Target, a Rap1a immunity protein domain-containing protein from Alphaproteobacteria: MKKWFVLSFAVTGLILMSAAPGNAFFELGKTLKIKCSSDPNSYDRAFCLGYISGIADTLKDGNKINDFKACIPDDVIEEQILAVVREFLKENPGNLQYTADDLVAFAFQDAFPCQ

Starting nanobody: QVQLVESGGGLVQAGGSLRLSCAASGRGSNFVVRGWFRQAPGKEREIVGAIDVLAGTEYYADSVRGRVTISRDYAQNTVYLQMNSLKPEDTAVYYCAATRQYPELGIISPDDLDYWGQGTQVTVSS

A model of the two together, with the target as the first chain:
């Protein structure tokens, strides 16, 4: 899916790159950032928490998303995974063009490395 | 401290092969873009190739297309540059470089890469 095509770009000078245009997904990094930054009592915040918890559950027990894996300890709570995601999306605005599932999985790989 | 360390350079005869390695370590070394650059004597530094880790896409300069491959080992946080059919004009210092976020303009240039290795010499003799 995300490996369908590559726009080759030549070095030195302008390199024209398309966003990873694979199939459309329900959520992008940009929109997830907005929802995860919403009021704690809002529908958008609840959406964010459900979304990232679903990704976290998928990664537990060694499952992968886009070849990313994470080793999330059993005692990590929802507030902690929210903090990881919020900080990653805030610090890395150039990455907001990617799909949210890949970004969240990548952020969890960074925060909870296996080994 | 984030560190990038190249290895695998050396002297090789034309037509030969080399595999360069770039090991990344330290907090914050889970990079989104990993690239290889080279600089020949008297020339400007140029891209050899790069990988967008999130999109899974690989990019290669026309001068090396078909002769080089970038691969990665997530467990060792290492990217490799496999170079085949080496030519004397491939002689250069090879650098790995990386950044934590994709350039917002969609263009990868040396100025967009925040972390650089010290370089490894590749010499191709005829």
């Amino acid at each position: 899916m995300k490996k369908w095509f590559v726009l080759s770009f030549a070095v030195t000078g302008l390199i024209l790159m398309s966003a990873a245009p694979g199939n459309a997904f329900f959520e992008l990094g940009k929109t997830l950032k907005i929802k995860c930054s919403s009021d704690p009592n809002s529908y958008d915040r609840a959406f964010c928490l459900g979304y990232i918890s679903g990704i976290a559950d998928t990664l537990k027990d060694g499952n992968k998303i886009n070849d990313f894996k994470a080793c999330i300890p059993d005692d990590v709570i929802e507030e902690q995974i929210l903090a990881v995601v919020r900080e990653f999306l805030k610090e890395n605005p150039g990455n907001l063009q990617y799909t949210a599932d890949d970004l969240v999985a990548f952020a969890f790989q960074d925060a909870f490395p296996c080994q | 401290q984030v560190q990038l360390v190249e290895s695998g350079g050396g002297l090789v005869q034309a037509g030969g092969s080399l595999r360069l390695s770039c090991a990344a370590s330290g907090r914050g070394s889970n990079f989104v873009v990993r690239g290889w650059f080279r600089q020949a004597p008297g020339k400007e530094r140029e891209i050899v190739g790069a990988i967008d880790v999130l999109a899974g896409t690989e990019y290669y300069a026309d001068s090396v297309r078909g002769r080089v491959t970038i691969s990665r080992d997530y467990a060792q946080n290492t990217v490799y540059l496999q170079m085949n059919s080496l030519k004397p004009e491939d002689t250069a210092v090879y650098y790995c470089a990386a950044t934590r976020q994709y350039p917002e303009l969609g263009i990868i240039s040396p100025d967009d890469l925040d972390y650089w290795g010290q370089g490894t010499q590749v010499t191709v003799s005829s």

The site combined target loop residues (N66, D67, F68, N92, Y98) with helical ones (G94, N95, D102, F106, Q109, D110). Its aromatics, F68, Y98 and F106, were covered mainly by the binder's CDR1 and CDR2, while CDR3 lay along N92, G94 and N95. Numbering is sequential along each chain rather than by an antibody scheme.

All structures and binding effects came from computation, not experiment. Each mutant was built on and compared with the incumbent, the best design so far.

## Mutant 1: L54P

L54P in CDR2 was predicted to weaken binding greatly. The leucine had packed against target F68, Y98, D102 and F106, and its backbone had hydrogen-bonded to N66. With proline, no reliable complex emerged. Proline's shorter reach and restricted backbone probably suited this central position poorly.

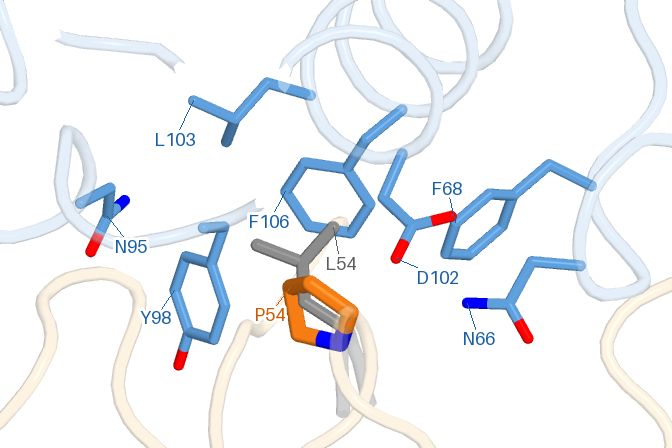
L54P near target F68, Y98 and F106, with the old side chain gray, the new one orange and target residues blue. Each close-up shows one of several predicted models, with close polar atoms joined by dashes; the text goes by what most predictions agree on, which may be fewer bonds.

## Mutant 2: D52L

Predicted affinity fell sharply with D52L in CDR2. The aspartate had both packed against and hydrogen-bonded to target Y98, whereas the mutant could not be placed with confidence. Leucine is similar in size but cannot accept a hydrogen bond, suggesting that polarity mattered here.

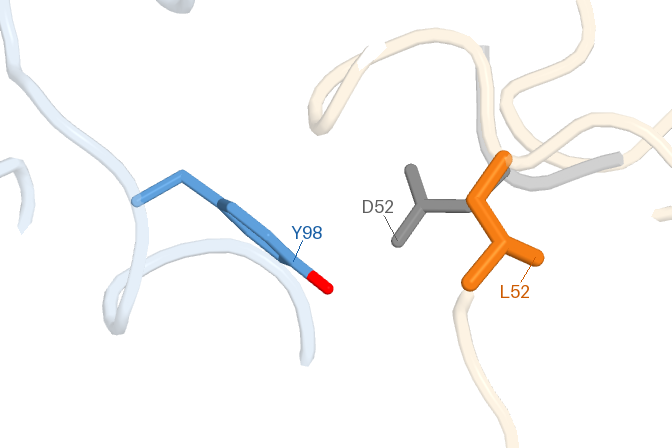
D52L beside target Y98.

## Mutant 3: N30Y, Y59W, G106M

Together, N30Y (CDR1), Y59W (CDR2) and G106M (CDR3) left predicted binding about the same and were not retained. Binder N30 had hydrogen-bonded to target Q109 and the F106 backbone. In a shifted pose, the tyrosine instead packed against F106, Q109, D110 and P113, perhaps trading polar bonds for comparable surface burial. The other two positions made no lasting contact before or after.

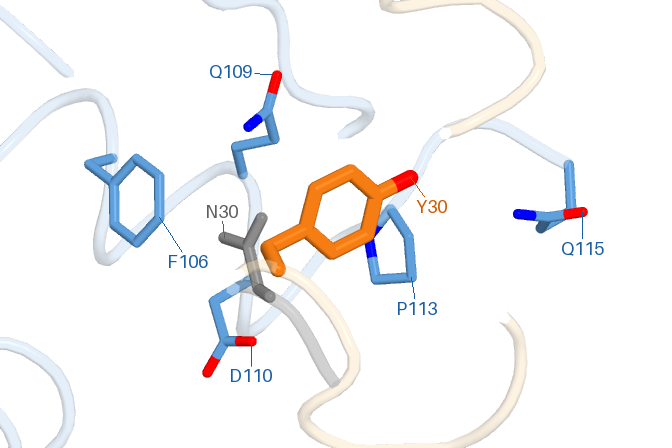
N30Y with target F106, Q109, D110 and P113.

## Mutant 4: F31I

F31I in CDR1 gave a predicted loss. Both side chains only grazed target F106, but the pose moved and the neighbouring binder N30 lost its hydrogen bond to target Q109. The β-branched isoleucine may have acted indirectly, by reshaping the loop.

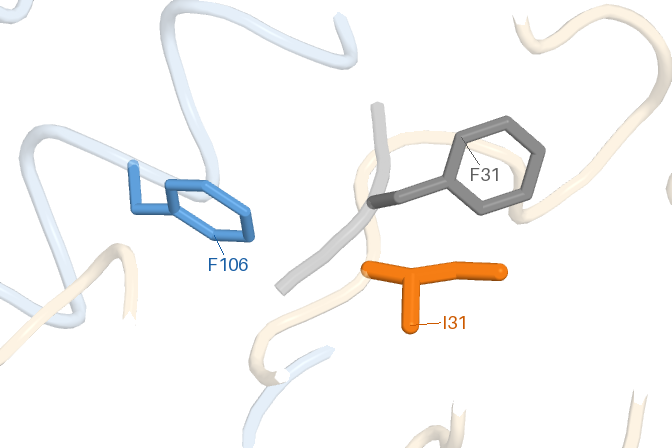
F31I near target F106.

## Mutant 5: D52G

D52G caused a large predicted loss. Glycine removed the side chain that had bonded to target Y98, and the binder's placement again became uncertain. Since neither leucine nor glycine could stand in, the carboxylate's hydrogen bond was probably an anchor.

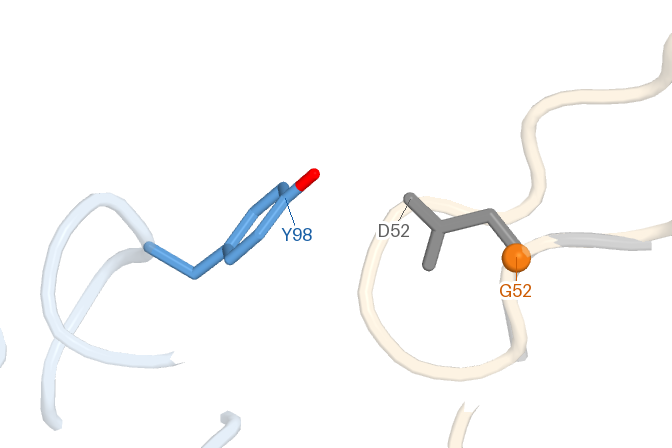
D52G beside target Y98.

## Mutant 6: E58P

E58P in CDR2 was predicted to weaken binding. Neither residue held a contact with the target, yet the pose shifted: binder V53 left target F68, while binder Y102 gained packing on Q97. Proline may have distorted the strand that supports the CDR2 tip.

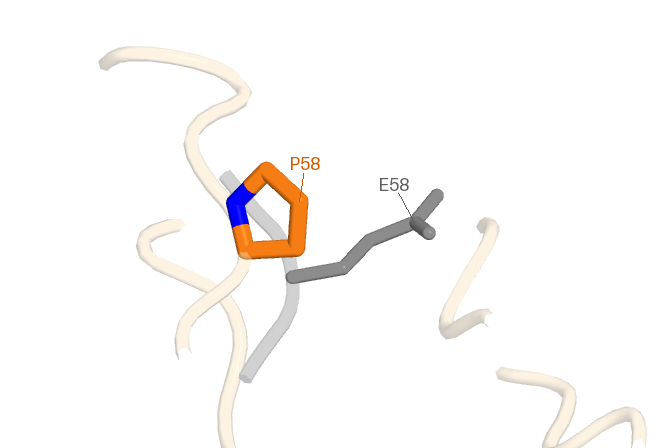
E58P, with no target residue close enough to draw.

## Mutant 7: Q101N, I107G

Predicted affinity was essentially unchanged by Q101N and I107G in CDR3, and the incumbent stood. The shorter amide kept the hydrogen bond to the target G94 backbone and the packing on N92, although it no longer packed on G94. Glycine gave up only a glancing contact with target L14. As the pose adjusted, binder framework Y74 moved from target D67 to Q109.

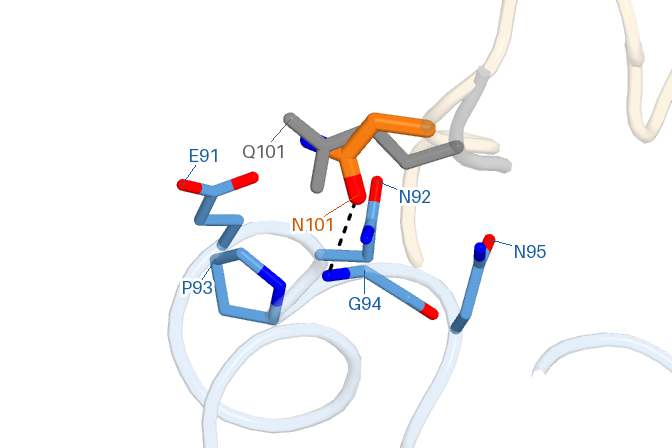
Q101N with target N92, G94 and N95.

## Mutant 8: G56S, Y59M

G56S and Y59M in CDR2 produced a predicted gain, and both entered the incumbent. Where glycine had made no steady contact, serine hydrogen-bonded to target N66, a natural partner for a small hydroxyl. Position 59 stayed off the interface. The new bond was the likelier cause, although the substitutions were not tested separately.

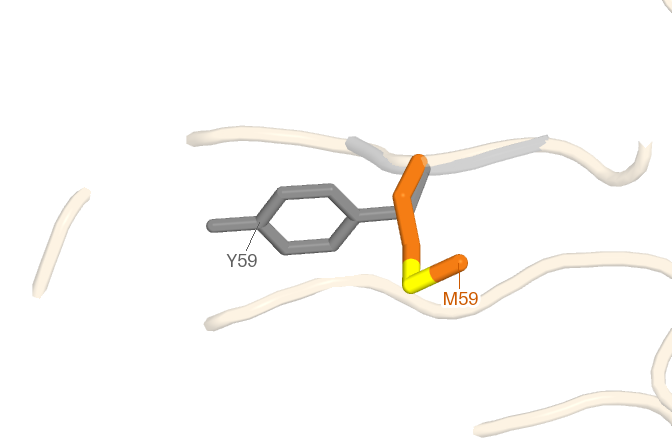
Y59M, with the old binder laid onto the new pose and no target residue near enough to draw.

## Mutant 9: F31M, R34T, Y102R

The combination of F31M and R34T in CDR1 with Y102R in CDR3 was predicted to strengthen binding and was carried forward. Arginine preserved the tyrosine's backbone bond to target N95 and its packing on Y98, while adding a hydrogen bond and packing with Q97. Its long stem and polar tip plausibly suited this mixed surface. Binder M31 still only brushed target F106, and T34, like its predecessor, stayed clear.

The pose also shifted. The backbone of binder V53 bonded to target N66, and binder N30 exchanged its Q109 bond and D110 packing for a hydrogen bond to D110. No single substitution could be credited.

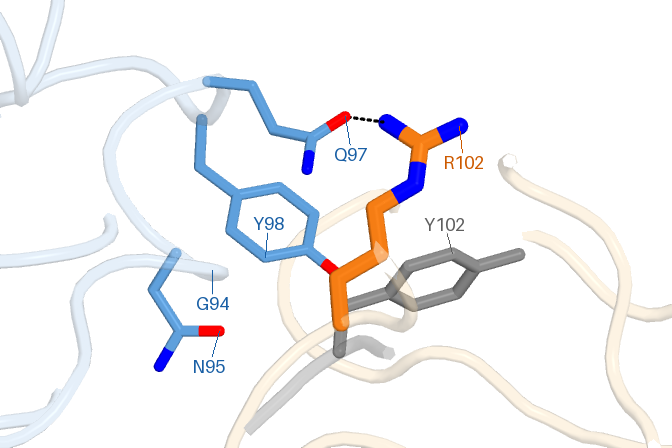
Y102R with target N95, Q97 and Y98.

## Mutant 10: Q101L

With Q101L alone, predicted affinity fell steeply. Leucine still packed on target N92 but lost both the packing and the backbone hydrogen bond at G94. Asparagine had kept that bond in mutant 7 with no net predicted cost, so the amide seemed to matter more than side-chain length.

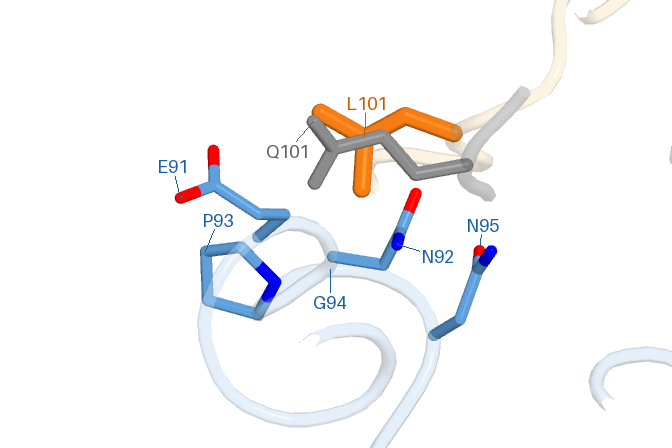
Q101L with target N92 and G94.

## Mutant 11: I107P

Predicted affinity rose with I107P in CDR3, and this mutant became the incumbent. Neither residue made steady contact, but the pose changed. The backbones of binder R102 and L105 bonded to target Q97, and L105 replaced R102 in packing against it. Binder N30 lost its packing on target F106, and binder L54 its backbone bond to N66. Proline may have held CDR3 in a shape that favored Q97.

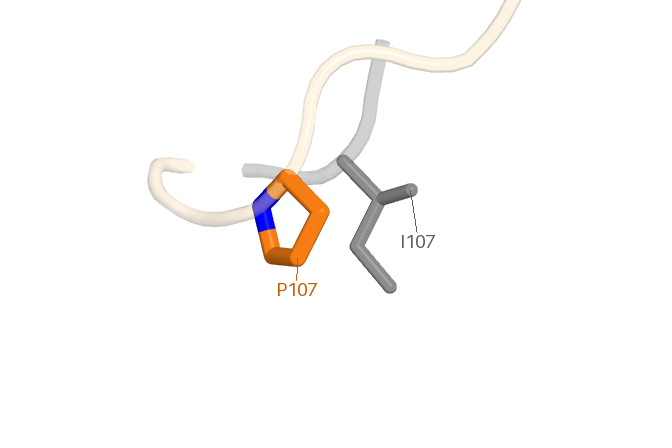
I107P, with no target residue within drawing range.

## Mutant 12: M59Y, Q101R, S109G

M59Y in CDR2, with Q101R and S109G in CDR3, was predicted to weaken binding. Arginine lost the bond to target G94 and merely skimmed E91, N92 and N95. Binder Y59 grazed target S8, and position 109 remained out of contact. The shifted pose restored the bond from binder L54 to target N66 and brought binder E104 onto P93, but sacrificed the Q97 contacts gained in mutant 11.

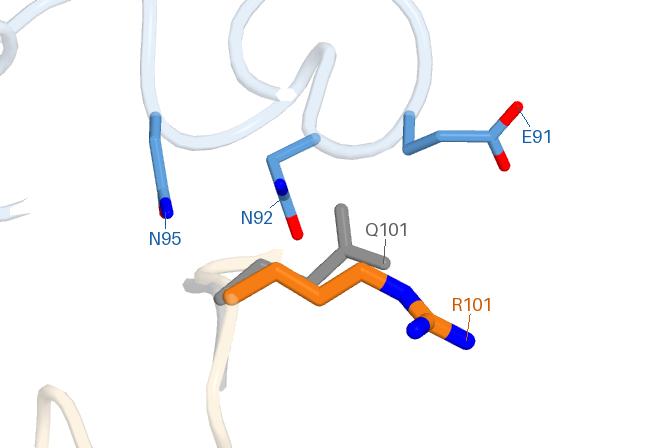
Q101R near target E91, N92 and N95, with the old binder laid onto the new pose.

## Mutant 13: V33I, Q101R, S109G

A predicted loss followed V33I in CDR1 combined with Q101R and S109G. Like valine, isoleucine lay only lightly against target Y98, and binder G109 made no contact. Arginine packed on target N92 without bonding to G94, and the same Q97 contacts disappeared.

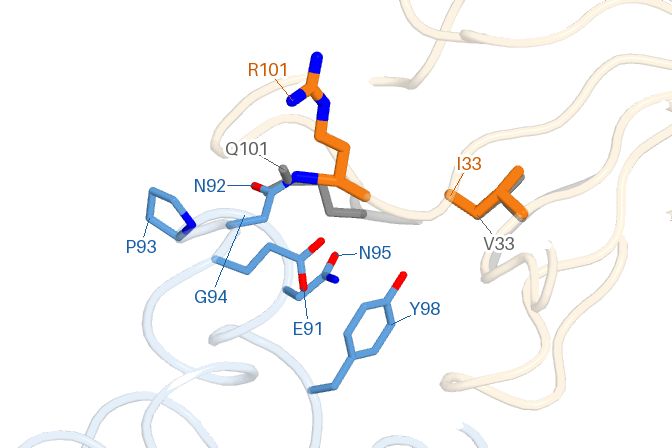
Q101R and V33I with target N92, G94 and Y98.

## Mutant 14: M59Y, Q101R

Pairing M59Y with Q101R lowered predicted affinity. The tyrosine made only faint contacts near the target's N-terminus. In a shifted pose, arginine again lacked the bond to target G94, and the Q97 contacts gave way while binder E104 packed on P93. S109G was therefore not required for a loss.

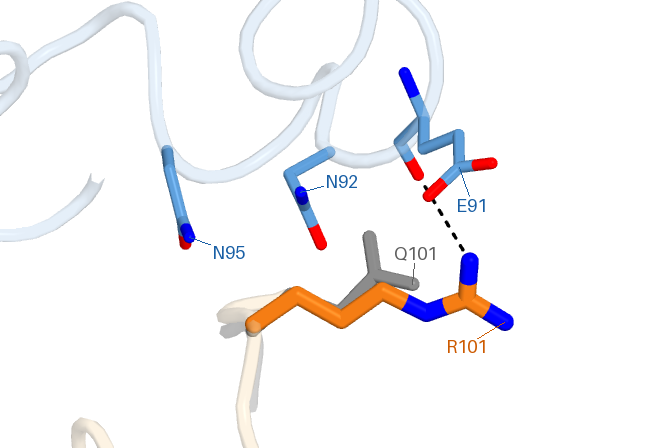
Q101R beside target E91, N92 and N95, with the old binder superposed on the new pose.

## Mutant 15: Q101R, S109G

Q101R with S109G was predicted to weaken binding. Binder G109 stayed off the target, and the G94 bond and Q97 contacts were lost again, despite new packing of binder N30 on target F106 and binder E104 on P93. Although never tested alone, Q101R was common to mutants 12–15, suggesting that arginine fitted the amide's niche poorly and displaced the adjoining loop.

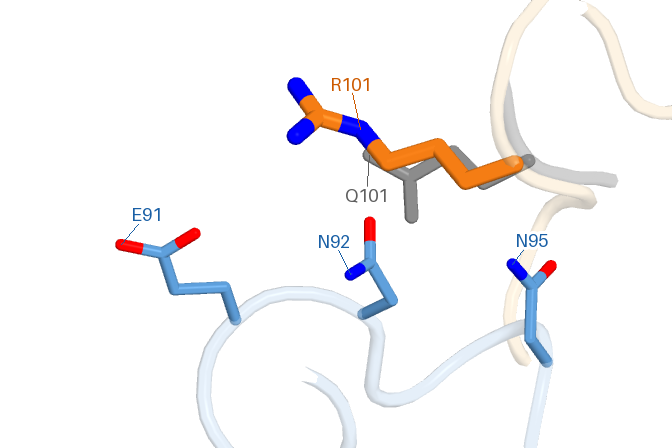
Q101R near target E91, N92 and N95, with the old binder overlaid on the new pose.

## Mutant 16: R100Y, E104M, L105Q

R100Y, E104M and L105Q in CDR3 gave a large predicted loss. Tyrosine kept the backbone bond to target N95 and packed on F88, N92 and F106, but replaced arginine's salt bridge to D110 with a hydrogen bond. Methionine packed on target G94, where glutamate had only brushed Q97. Glutamine lost leucine's hold on target Q97 and Y98, and the backbone of binder R102 also released Q97. The added packing apparently could not offset these losses, whose separate costs were unresolved.

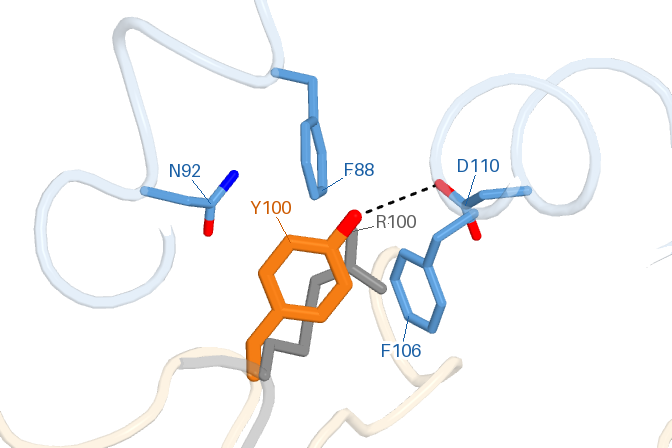
R100Y with target F88, N92, F106 and D110.

## Final design and site preferences

Mutant 11 was the best overall, carrying F31M, R34T, G56S, Y59M, Y102R and I107P. It showed a large predicted gain over the start and a confidently modelled interface.

Final sequence: QVQLVESGGGLVQAGGSLRLSCAASGRGSNMVVTGWFRQAPGKEREIVGAIDVLASTEMYADSVRGRVTISRDYAQNTVYLQMNSLKPEDTAVYYCAATRQRPELGPISPDDLDYWGQGTQVTVSS

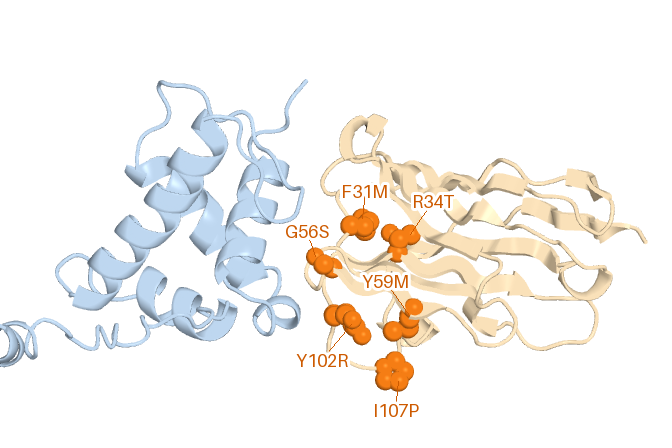
The final complex, with the target pale blue, the binder pale orange and substituted side chains as orange spheres.

The predictions favored hydrophobic cover for target F68, Y98 and F106, supplied by binder V32, V53, L54 and L105, surrounded by well-placed polar groups. The clearest polar preferences were aspartate at binder position 52 for target Y98 and an amide at 101 for the G94 backbone. Combined substitutions also pointed to serine at 56 for target N66, arginine at 100 for D110, and arginine at 102 beside Q97 and Y98. Away from the target, proline at 107 was favored, apparently by presenting the CDR3 backbone to Q97.

The predictions disfavored proline at binder positions 54 and 58, isoleucine at 31, leucine or glycine at 52, and leucine or probably arginine at 101. Trading hydrogen bonds or the salt bridge for bulkier packing brought no predicted gain.